Engineer: The target is the large ribosomal subunit protein uL24 from Legionella pneumophila: MKRIKSGDEVIVIAGKSKGHIGKVLRVIDDAVVVEGGNLIKKHIKPNPQKPENKGGIITREAPLHVSNVAHYNPVTKKADKVGFKYLESNGVSKKVRYYKSNNEIIDRI

The starting binder is an antibody Fv: VH: QVQLVQSGAEVKKPGASVKVSCKAFGYNFTFYDIHWVRQAPGQGLEWVGWINYNTGKTNYAQKFQGRVTMTRDTSISTAYMELSRLRSDDTAVYYCARDLGLYLGLGIWGQGTMVTVSS VL: DIQMTQSPSSVSASVGDRVTIACRASESVEVFLNWYQQRPGKAPQLLIYAANFLKSGVPSRFSGSGSGTDFTLTINSLQPEDFATYYCQQDINYPWTFGGGTKLEIK

This is the structural model for those sequences.
Amino acid sequence: MKRIKSGDEVIVIAGKSKGHIGKVLRVIDDAVVVEGGNLIKKHIKPNPQKPENKGGIITREAPLHVSNVAHYNPVTKKADKVGFKYLESNGVSKKVRYYKSNNEIIDRI
Amino acid sequence: QVQLVQSGAEVKKPGASVKVSCKAFGYNFTFYDIHWVRQAPGQGLEWVGWINYNTGKTNYAQKFQGRVTMTRDTSISTAYMELSRLRSDDTAVYYCARDLGLYLGLGIWGQGTMVTVSS
Amino acid sequence: DIQMTQSPSSVSASVGDRVTIACRASESVEVFLNWYQQRPGKAPQLLIYAANFLKSGVPSRFSGSGSGTDFTLTINSLQPEDFATYYCQQDINYPWTFGGGTKLEIK
Repeated sequence: MKRIKSGDEVIVIAGKSKGHIGKVLRVIDDAVVVEGGNLIKKHIKPNPQKPENKGGIITREAPLHVSNVAHYNPVTKKADKVGFKYLESNGVSKKVRYYKSNNEIIDRI
Repeated sequence: QVQLVQSGAEVKKPGASVKVSCKAFGYNFTFYDIHWVRQAPGQGLEWVGWINYNTGKTNYAQKFQGRVTMTRDTSISTAYMELSRLRSDDTAVYYCARDLGLYLGLGIWGQGTMVTVSS
Repeated sequence: DIQMTQSPSSVSASVGDRVTIACRASESVEVFLNWYQQRPGKAPQLLIYAANFLKSGVPSRFSGSGSGTDFTLTINSLQPEDFATYYCQQDINYPWTFGGGTKLEIK
């Protein structure tokens, strides 16, 4: 089971975007793209010879290494570690993630 | 396994059209764009354009505007590139390729389709 | 369009050597620079994305560095299977553009 999945709320714990809190948009290998995190802005100048290229500002989230993000616990409002445990209901056992600081379940059941 | 499988080689006369297919396996076709890249014999790589699966929106390199049409058939997870008014300098291997998502790199490539344009 | 210039156009090296390949963009592409390997008769394969992230399954002897306009692909301890042509490519803006390639020949 992966520690970080798309849709998780994370906080950046290292690098230029340290302190940013946002939703994971995508996980690719060891790269994580976080909404609003590690933003790169580029001012594209208009090209008169290509009228379809009118210029402007392009903003993209650059990938972050997975080791540079942690789960954000919305109750404690701090970076947190994740544990794994099994919940049983009607004889069905399901592995879920939980916040170690307060034992709150991360995965919806 | 994730793969892209392309249609077979084509030999065409100048002025004709060619339509290359690219069938996707092993992933949800709706979440990724399909790009087309060509390579003339002994030459480098040249981006032709892309099609957004969900909207059908396309973006073509200016060099190909007016001659290329990219489409998809979502029911069979297949993308198509059609190039019209072929010239001898359109002789190339044409690749389809999938990004990694969120406009990051071309991580999955088809095997290529050789298109030869000769009189 | 953003022009990508690779150097050298070819390089000859021995097994075990360290090889570097340069790529320069005509304007900043920030970190949105990819590296591909193409072996003879094969489709390109992604090696490095976003300047320095190694694609899964690629040997750790490959690494990427740089940002803005100047980028480097490094192969440490060159192996016989690394005989190929290498391309850089930017994906910050359309049209996506490739460098002219660097052909690596093993002595």

Where does it sit?

Analyst: On a surface of strands and loops. All structures and binding effects here are computed predictions, not bench measurements. Numbering is sequential along each chain, with HC and LC marking the antibody's heavy and light chains; residues without a chain label are the target's.

CDR-H3 lies against target Leu25, Arg26, Ile28, Val33, Arg60 and Pro63. CDR-L2 covers Asp29, Ala31 and Pro63 through His65, while CDR-L1 reaches Ile40 and Lys42, and CDR-L3 meets Arg60.

Engineer: LC Phe32 rests against target Ile40, Arg60 and Ala62. Does LC F32M compromise recognition?

Analyst: No, predicted recognition is about the same, and the starting design remains the current lead. Methionine keeps only Ile40. LC Glu27 and LC Ser28 also lose contacts with Lys42, and LC Asp91 loses its salt bridge to Arg60. A flexible hydrophobic side chain seems adequate, though the contacts don't explain why those losses cost so little.

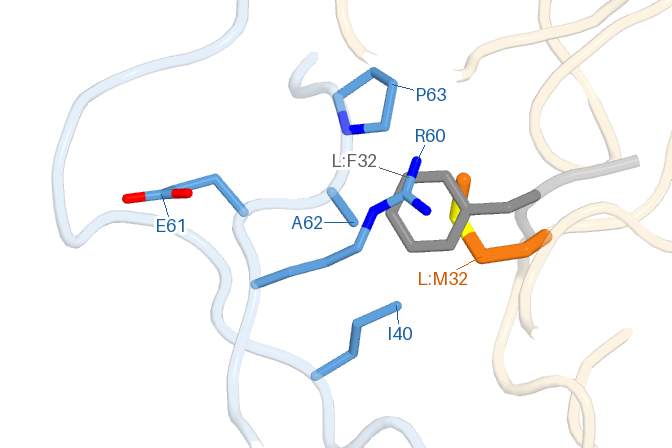
LC F32M beside target Ile40, Arg60 and Ala62, with the old side chain gray, the new one orange and target residues blue. Each close-up shows one of several predicted models, with close polar atoms joined by dashes; the text counts only contacts that most of the models share.

Engineer: HC Gly101 grazes target Arg26 and Ile28, and HC Leu102 lies on Leu25, Arg26 and Val33. Would HC G101S/L102I bind weaker than the current lead, or stronger?

Analyst: Far weaker, the predictions say, with no reliable binding pose. The loop may need glycine's backbone freedom, or isoleucine's branching near the backbone may fit poorly. Either substitution could be responsible.

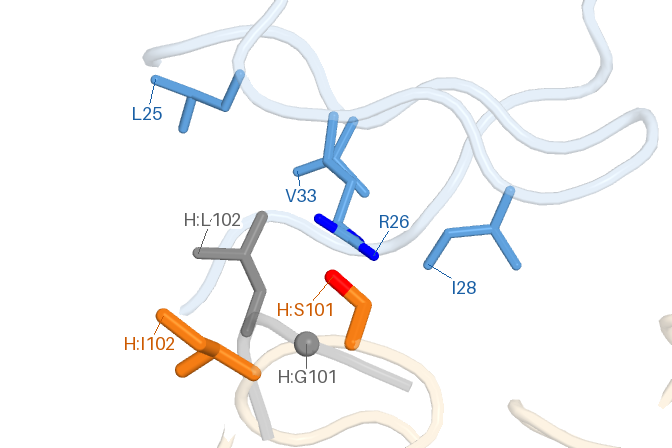
HC G101S/L102I overlaid on the lead's pose, with target Leu25, Arg26, Ile28 and Val33.

Engineer: LC Phe53 covers target Ala31, Pro63, Leu64 and His65, while LC Asn93 only skims Ile44 and Ile58. Would you expect LC F53R/N93D to loosen the hold?

Analyst: Yes, the modelled hold loosens greatly, and no convincing complex forms. Putting a charge on the largely nonpolar patch under that ring is a plausible cause, but LC N93D may contribute too.

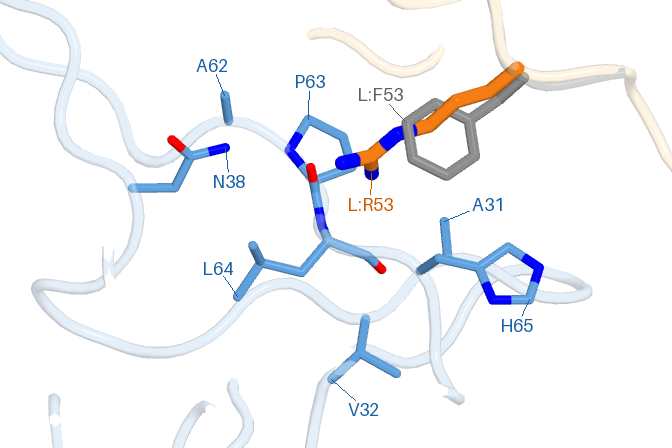
LC F53R overlaid on the lead's pose, with target Ala31, Pro63, Leu64 and His65.

Engineer: HC Leu104 leans on target Pro63. Would HC L104W be a step backward?

Analyst: Yes, predicted binding worsens sharply, leaving the antibody's placement uncertain. Tryptophan is hydrophobic too, but its double ring probably needs more room than there is beside Pro63.

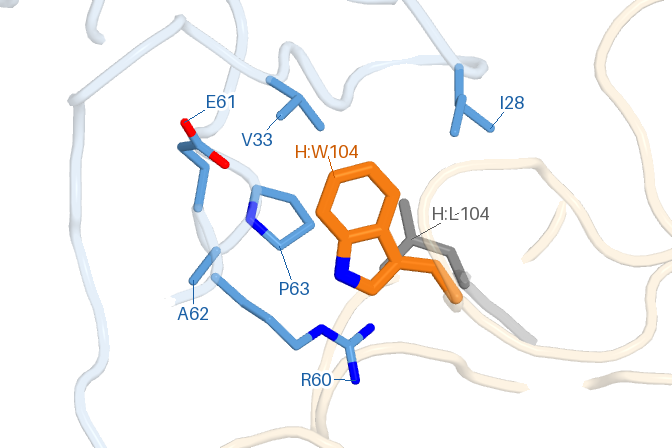
HC L104W overlaid on the lead's pose, with target Ile28, Val33 and Pro63.

Engineer: HC Tyr32 just brushes target Arg26. Compare HC Y32W with the current lead: which binds more tightly?

Analyst: The current lead, by a wide computed margin. The mutant has no dependable pose. So light a contact hardly explains that; perhaps the larger ring disturbs the neighbouring antibody loops.

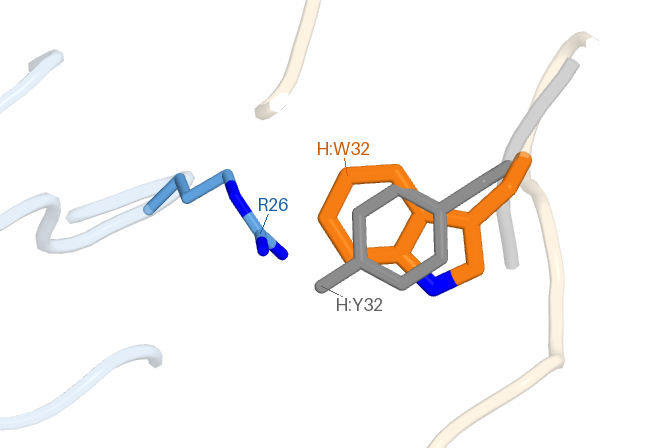
HC Y32W overlaid on the lead's pose, with target Arg26.

Engineer: HC Asn54 has no consistent contact with the target. Is HC N54D a stronger binder?

Analyst: No, it is predicted to be equivalent, so the lead stays. Aspartate makes no lasting contact either, which probably explains the tolerance. Elsewhere, LC Phe53 picks up Asp30 and LC Glu27 stops packing against Lys42.

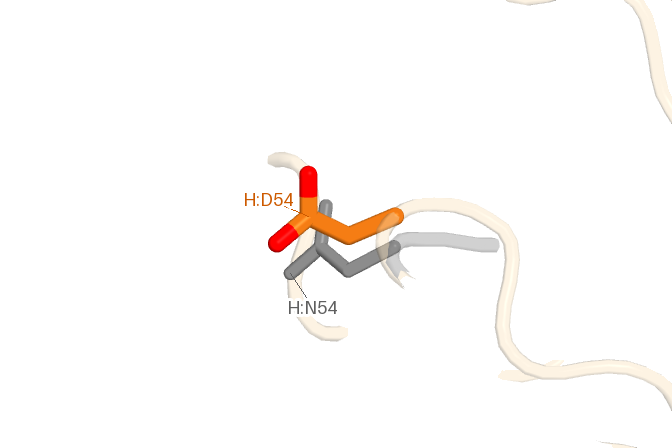
HC N54D, with no target residue near enough to draw.

Engineer: HC Leu100 sits against target Ile28. Does HC L100M compromise recognition?

Analyst: Yes, predicted recognition suffers, and the pose becomes uncertain. Methionine keeps the hydrophobic character, but its flexible, unbranched chain may match Ile28 less well.

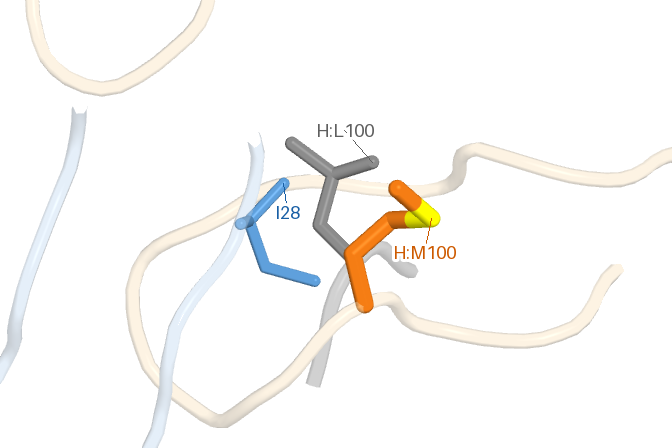
HC L100M beside target Ile28.

Engineer: LC Ala50 touches target Pro63. Would LC A50I bind weaker than the current lead, or stronger?

Analyst: Much weaker is the expectation, with no trustworthy arrangement of the partners. Alanine's methyl group likely lets the proline ring come close, whereas isoleucine would push it away.

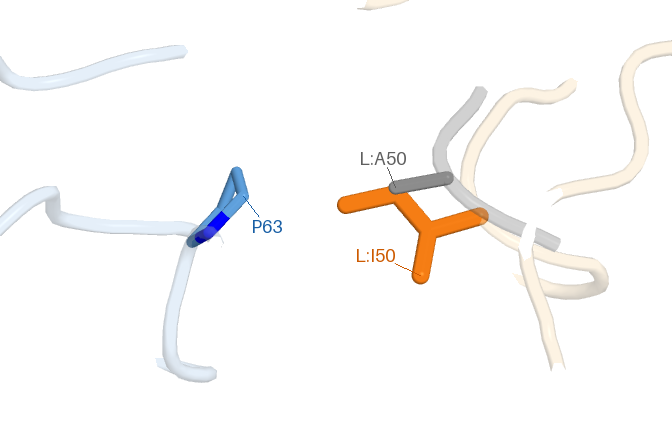
LC A50I beside target Pro63.

Engineer: LC Glu30 lies along target Ile40. Would you expect LC E30F to loosen the hold?

Analyst: Yes, severely in the prediction, which gives no clear pose. A ring might seem suited to isoleucine, but Ile40 is followed by Lys41 and Lys42. Glutamate may serve that setting better, offering carbon atoms for packing and a negative charge near the lysines.

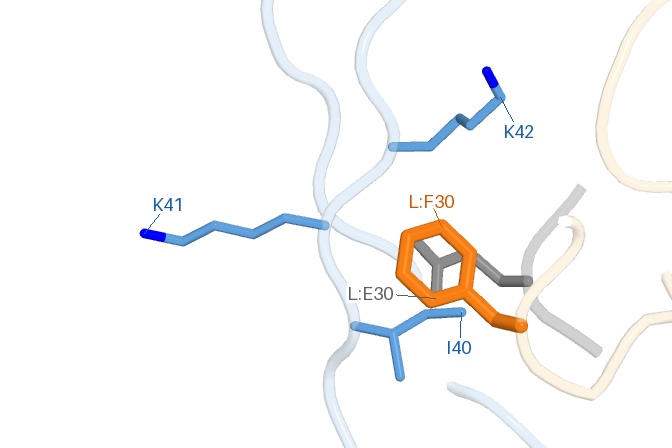
LC E30F beside target Ile40, Lys41 and Lys42.

Engineer: Back to LC Phe32, on target Ile40, Arg60 and Ala62. Would LC F32Y be a step backward?

Analyst: Yes, a large one in computed binding, and the complex is no longer well defined. Tyrosine adds only a hydroxyl. Since methionine is tolerated, I infer that this space accepts different nonpolar shapes but not a rigid ring extended by a polar tip.

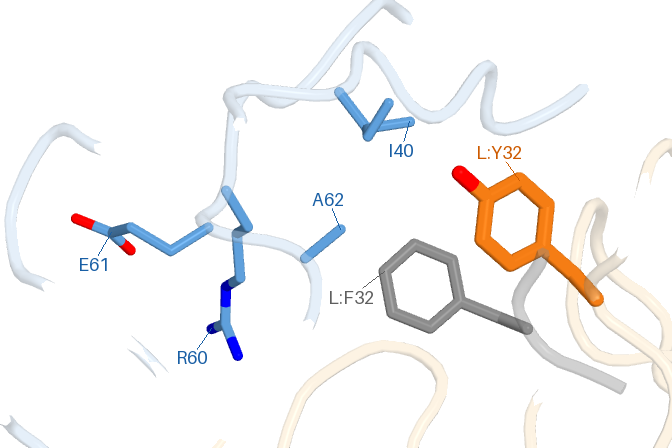
LC F32Y beside target Ile40, Arg60, Glu61 and Ala62.

Engineer: HC L100S replaces the leucine on target Ile28. Between this mutant and the current lead, which binds more tightly?

Analyst: The lead is predicted to, by far. The mutant lacks a credible pose. Serine is probably too short and polar to cover Ile28, which fits the milder penalty for methionine.

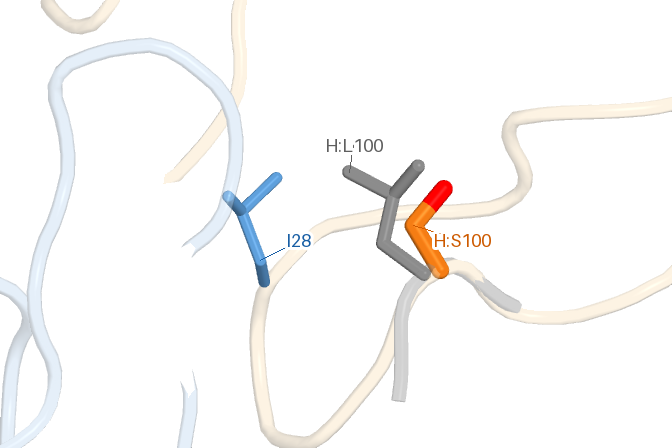
HC L100S overlaid on the lead's pose, with target Ile28.

Engineer: LC Lys55 only just reaches target Asp29. Is LC K55R a stronger binder?

Analyst: Yes, it is predicted to be stronger and becomes the current lead. Arginine packs against Asp29 and forms a salt bridge with it. LC Tyr49 also settles onto Asp29, while LC Glu27 loses its packing against Lys42. The charge is unchanged, so the gain likely comes from arginine's longer reach and broad guanidinium group, which pairs well with a carboxylate.

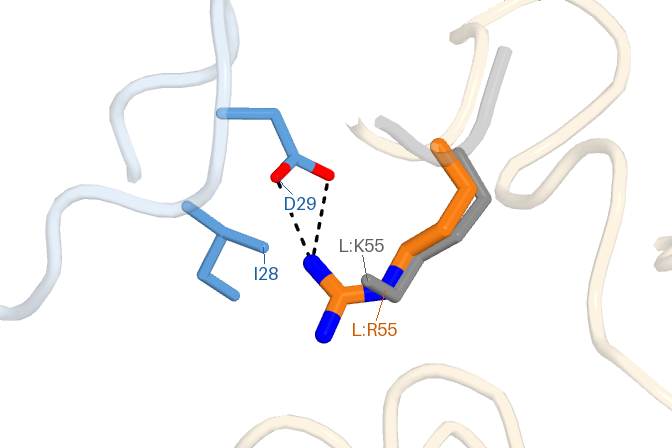
LC K55R beside target Ile28 and Asp29.

Engineer: With LC K55R in place, HC Leu100 still meets target Ile28. Does HC L100M compromise recognition in this background?

Analyst: Yes, modelled recognition is again worse, so leucine stays. This time methionine does contact Ile28. HC Leu104 gains packing with Ile28, HC Tyr103 gains it with Arg60, and LC Ile92 adds a backbone hydrogen bond to Arg60, but LC Arg55 stops packing against Asp29. The added contacts don't account for the decline; leucine's shape may simply fit better.

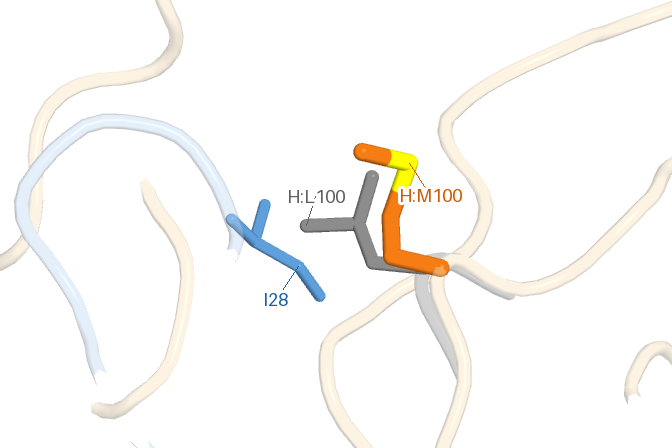
HC L100M and target Ile28.

Engineer: HC Leu100 covers target Ile28, and HC Leu102 covers Leu25, Arg26 and Val33. Would HC L100Q/L102D bind weaker than the current lead, or stronger?

Analyst: Far weaker by prediction, without a settled pose. Aspartate could in principle pair with Arg26, but both substitutions put polar groups over hydrophobic side chains, where shedding water is probably costly. Their effects can't be separated.

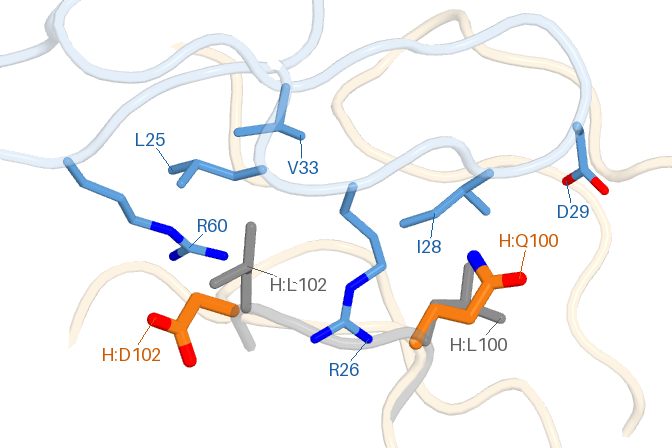
HC L100Q/L102D overlaid on the lead's pose, with target Leu25, Arg26, Ile28 and Val33.

Engineer: LC Asp91 makes a salt bridge and a backbone hydrogen bond with target Arg60. Would you expect LC D91T to loosen the hold?

Analyst: No, the predicted hold tightens, and this mutant, which retains LC K55R, becomes the current lead. Threonine gives up the salt bridge but keeps the backbone bond. New backbone hydrogen bonds link LC Ile92 to Arg60 and HC Leu100 to Arg26. HC Tyr103 trades its backbone bond to Arg60 for packing, and HC Tyr32 loses a hydrogen bond to Arg26. The salt bridge may not repay the cost of partly burying aspartate, and a small neutral residue may let the loops seat better.

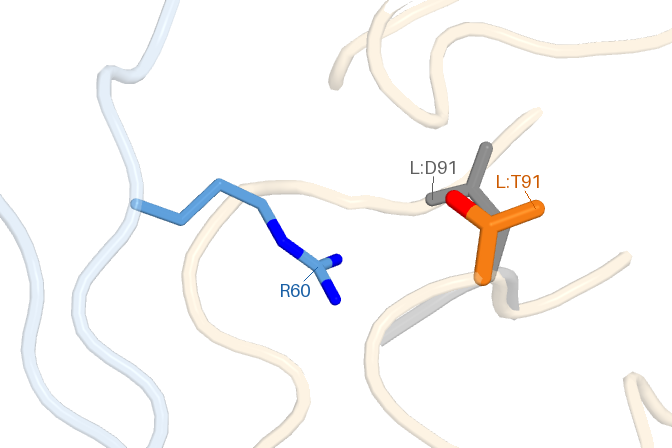
LC D91T beside target Arg60.

Engineer: LC Ile92 now rests on target Lys42 and has that backbone bond to Arg60. Would LC I92K be a step backward?

Analyst: Yes, expected binding falls steeply, and no reliable pose emerges. Lysine could make the same backbone bond, so the likely trouble is its side chain, which replaces branched packing with a positive charge near Lys42 and Arg60.

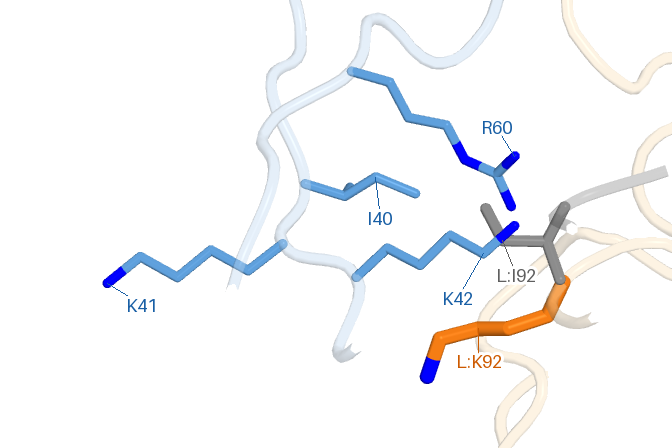
LC I92K beside target Ile40, Lys41, Lys42 and Arg60.

Engineer: HC Phe31 makes glancing contact with target Arg26, and HC Tyr103 lies against Arg60. Compare HC F31E/Y103G with the current lead: which binds more tightly?

Analyst: The mutant, according to the predictions, so both substitutions carry forward. HC Glu31 still only grazes Arg26. HC Gly103 and HC Leu102 form backbone hydrogen bonds to Arg60, while LC Ile92 loses its own. Glycine may let the loop draw closer, and glutamate may add attraction to Arg26 at a distance, but neither can be credited alone.

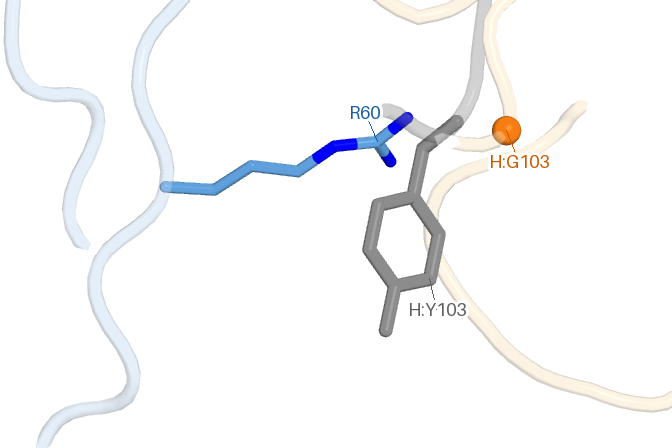
HC Y103G beside target Arg60.

Engineer: Which design ranks highest overall?

Analyst: The one combining HC F31E/Y103G with LC K55R/D91T. Its predicted binding is far better than the starting design's, although confidence in the modelled interface is only moderate.

Its sequence is: VH: QVQLVQSGAEVKKPGASVKVSCKAFGYNFTEYDIHWVRQAPGQGLEWVGWINYNTGKTNYAQKFQGRVTMTRDTSISTAYMELSRLRSDDTAVYYCARDLGLGLGLGIWGQGTMVTVSS VL: DIQMTQSPSSVSASVGDRVTIACRASESVEVFLNWYQQRPGKAPQLLIYAANFLRSGVPSRFSGSGSGTDFTLTINSLQPEDFATYYCQQTINYPWTFGGGTKLEIK

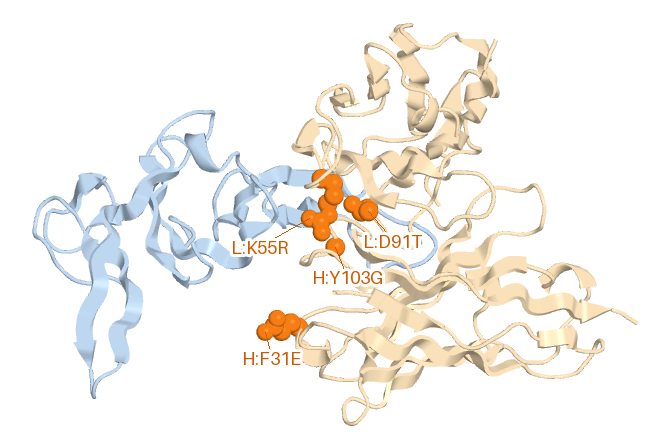
The whole final complex, with the target pale blue, the binder pale orange and side chains that differ from the start as orange spheres.

Engineer: What does this target want from a binder?

Analyst: The predictions favor closely fitted hydrophobic side chains at the centre: HC Leu100 on target Ile28, and HC Leu104 and a small LC Ala50 on Pro63. LC position 32 takes phenylalanine or methionine against Ile40. They also favor keeping HC Gly101, HC Leu102 on Val33 and LC Phe53 over Ala31 and Pro63, though that evidence comes only from paired substitutions.

Around that core, they favor arginine at LC position 55 to reach Asp29, glutamate at LC position 30 near the lysines, and isoleucine at LC position 92 against Lys42. Target Arg60 appears best served by backbone hydrogen bonds, with neutral threonine at LC position 91 and glycine at HC position 103, the latter assessed only alongside HC Glu31.

They argue against extra bulk at HC positions 32 and 104 or LC position 50, a ring hydroxyl at LC position 32, polar replacements on the hydrophobic patches, and positive charge beside target Lys42 and Arg60.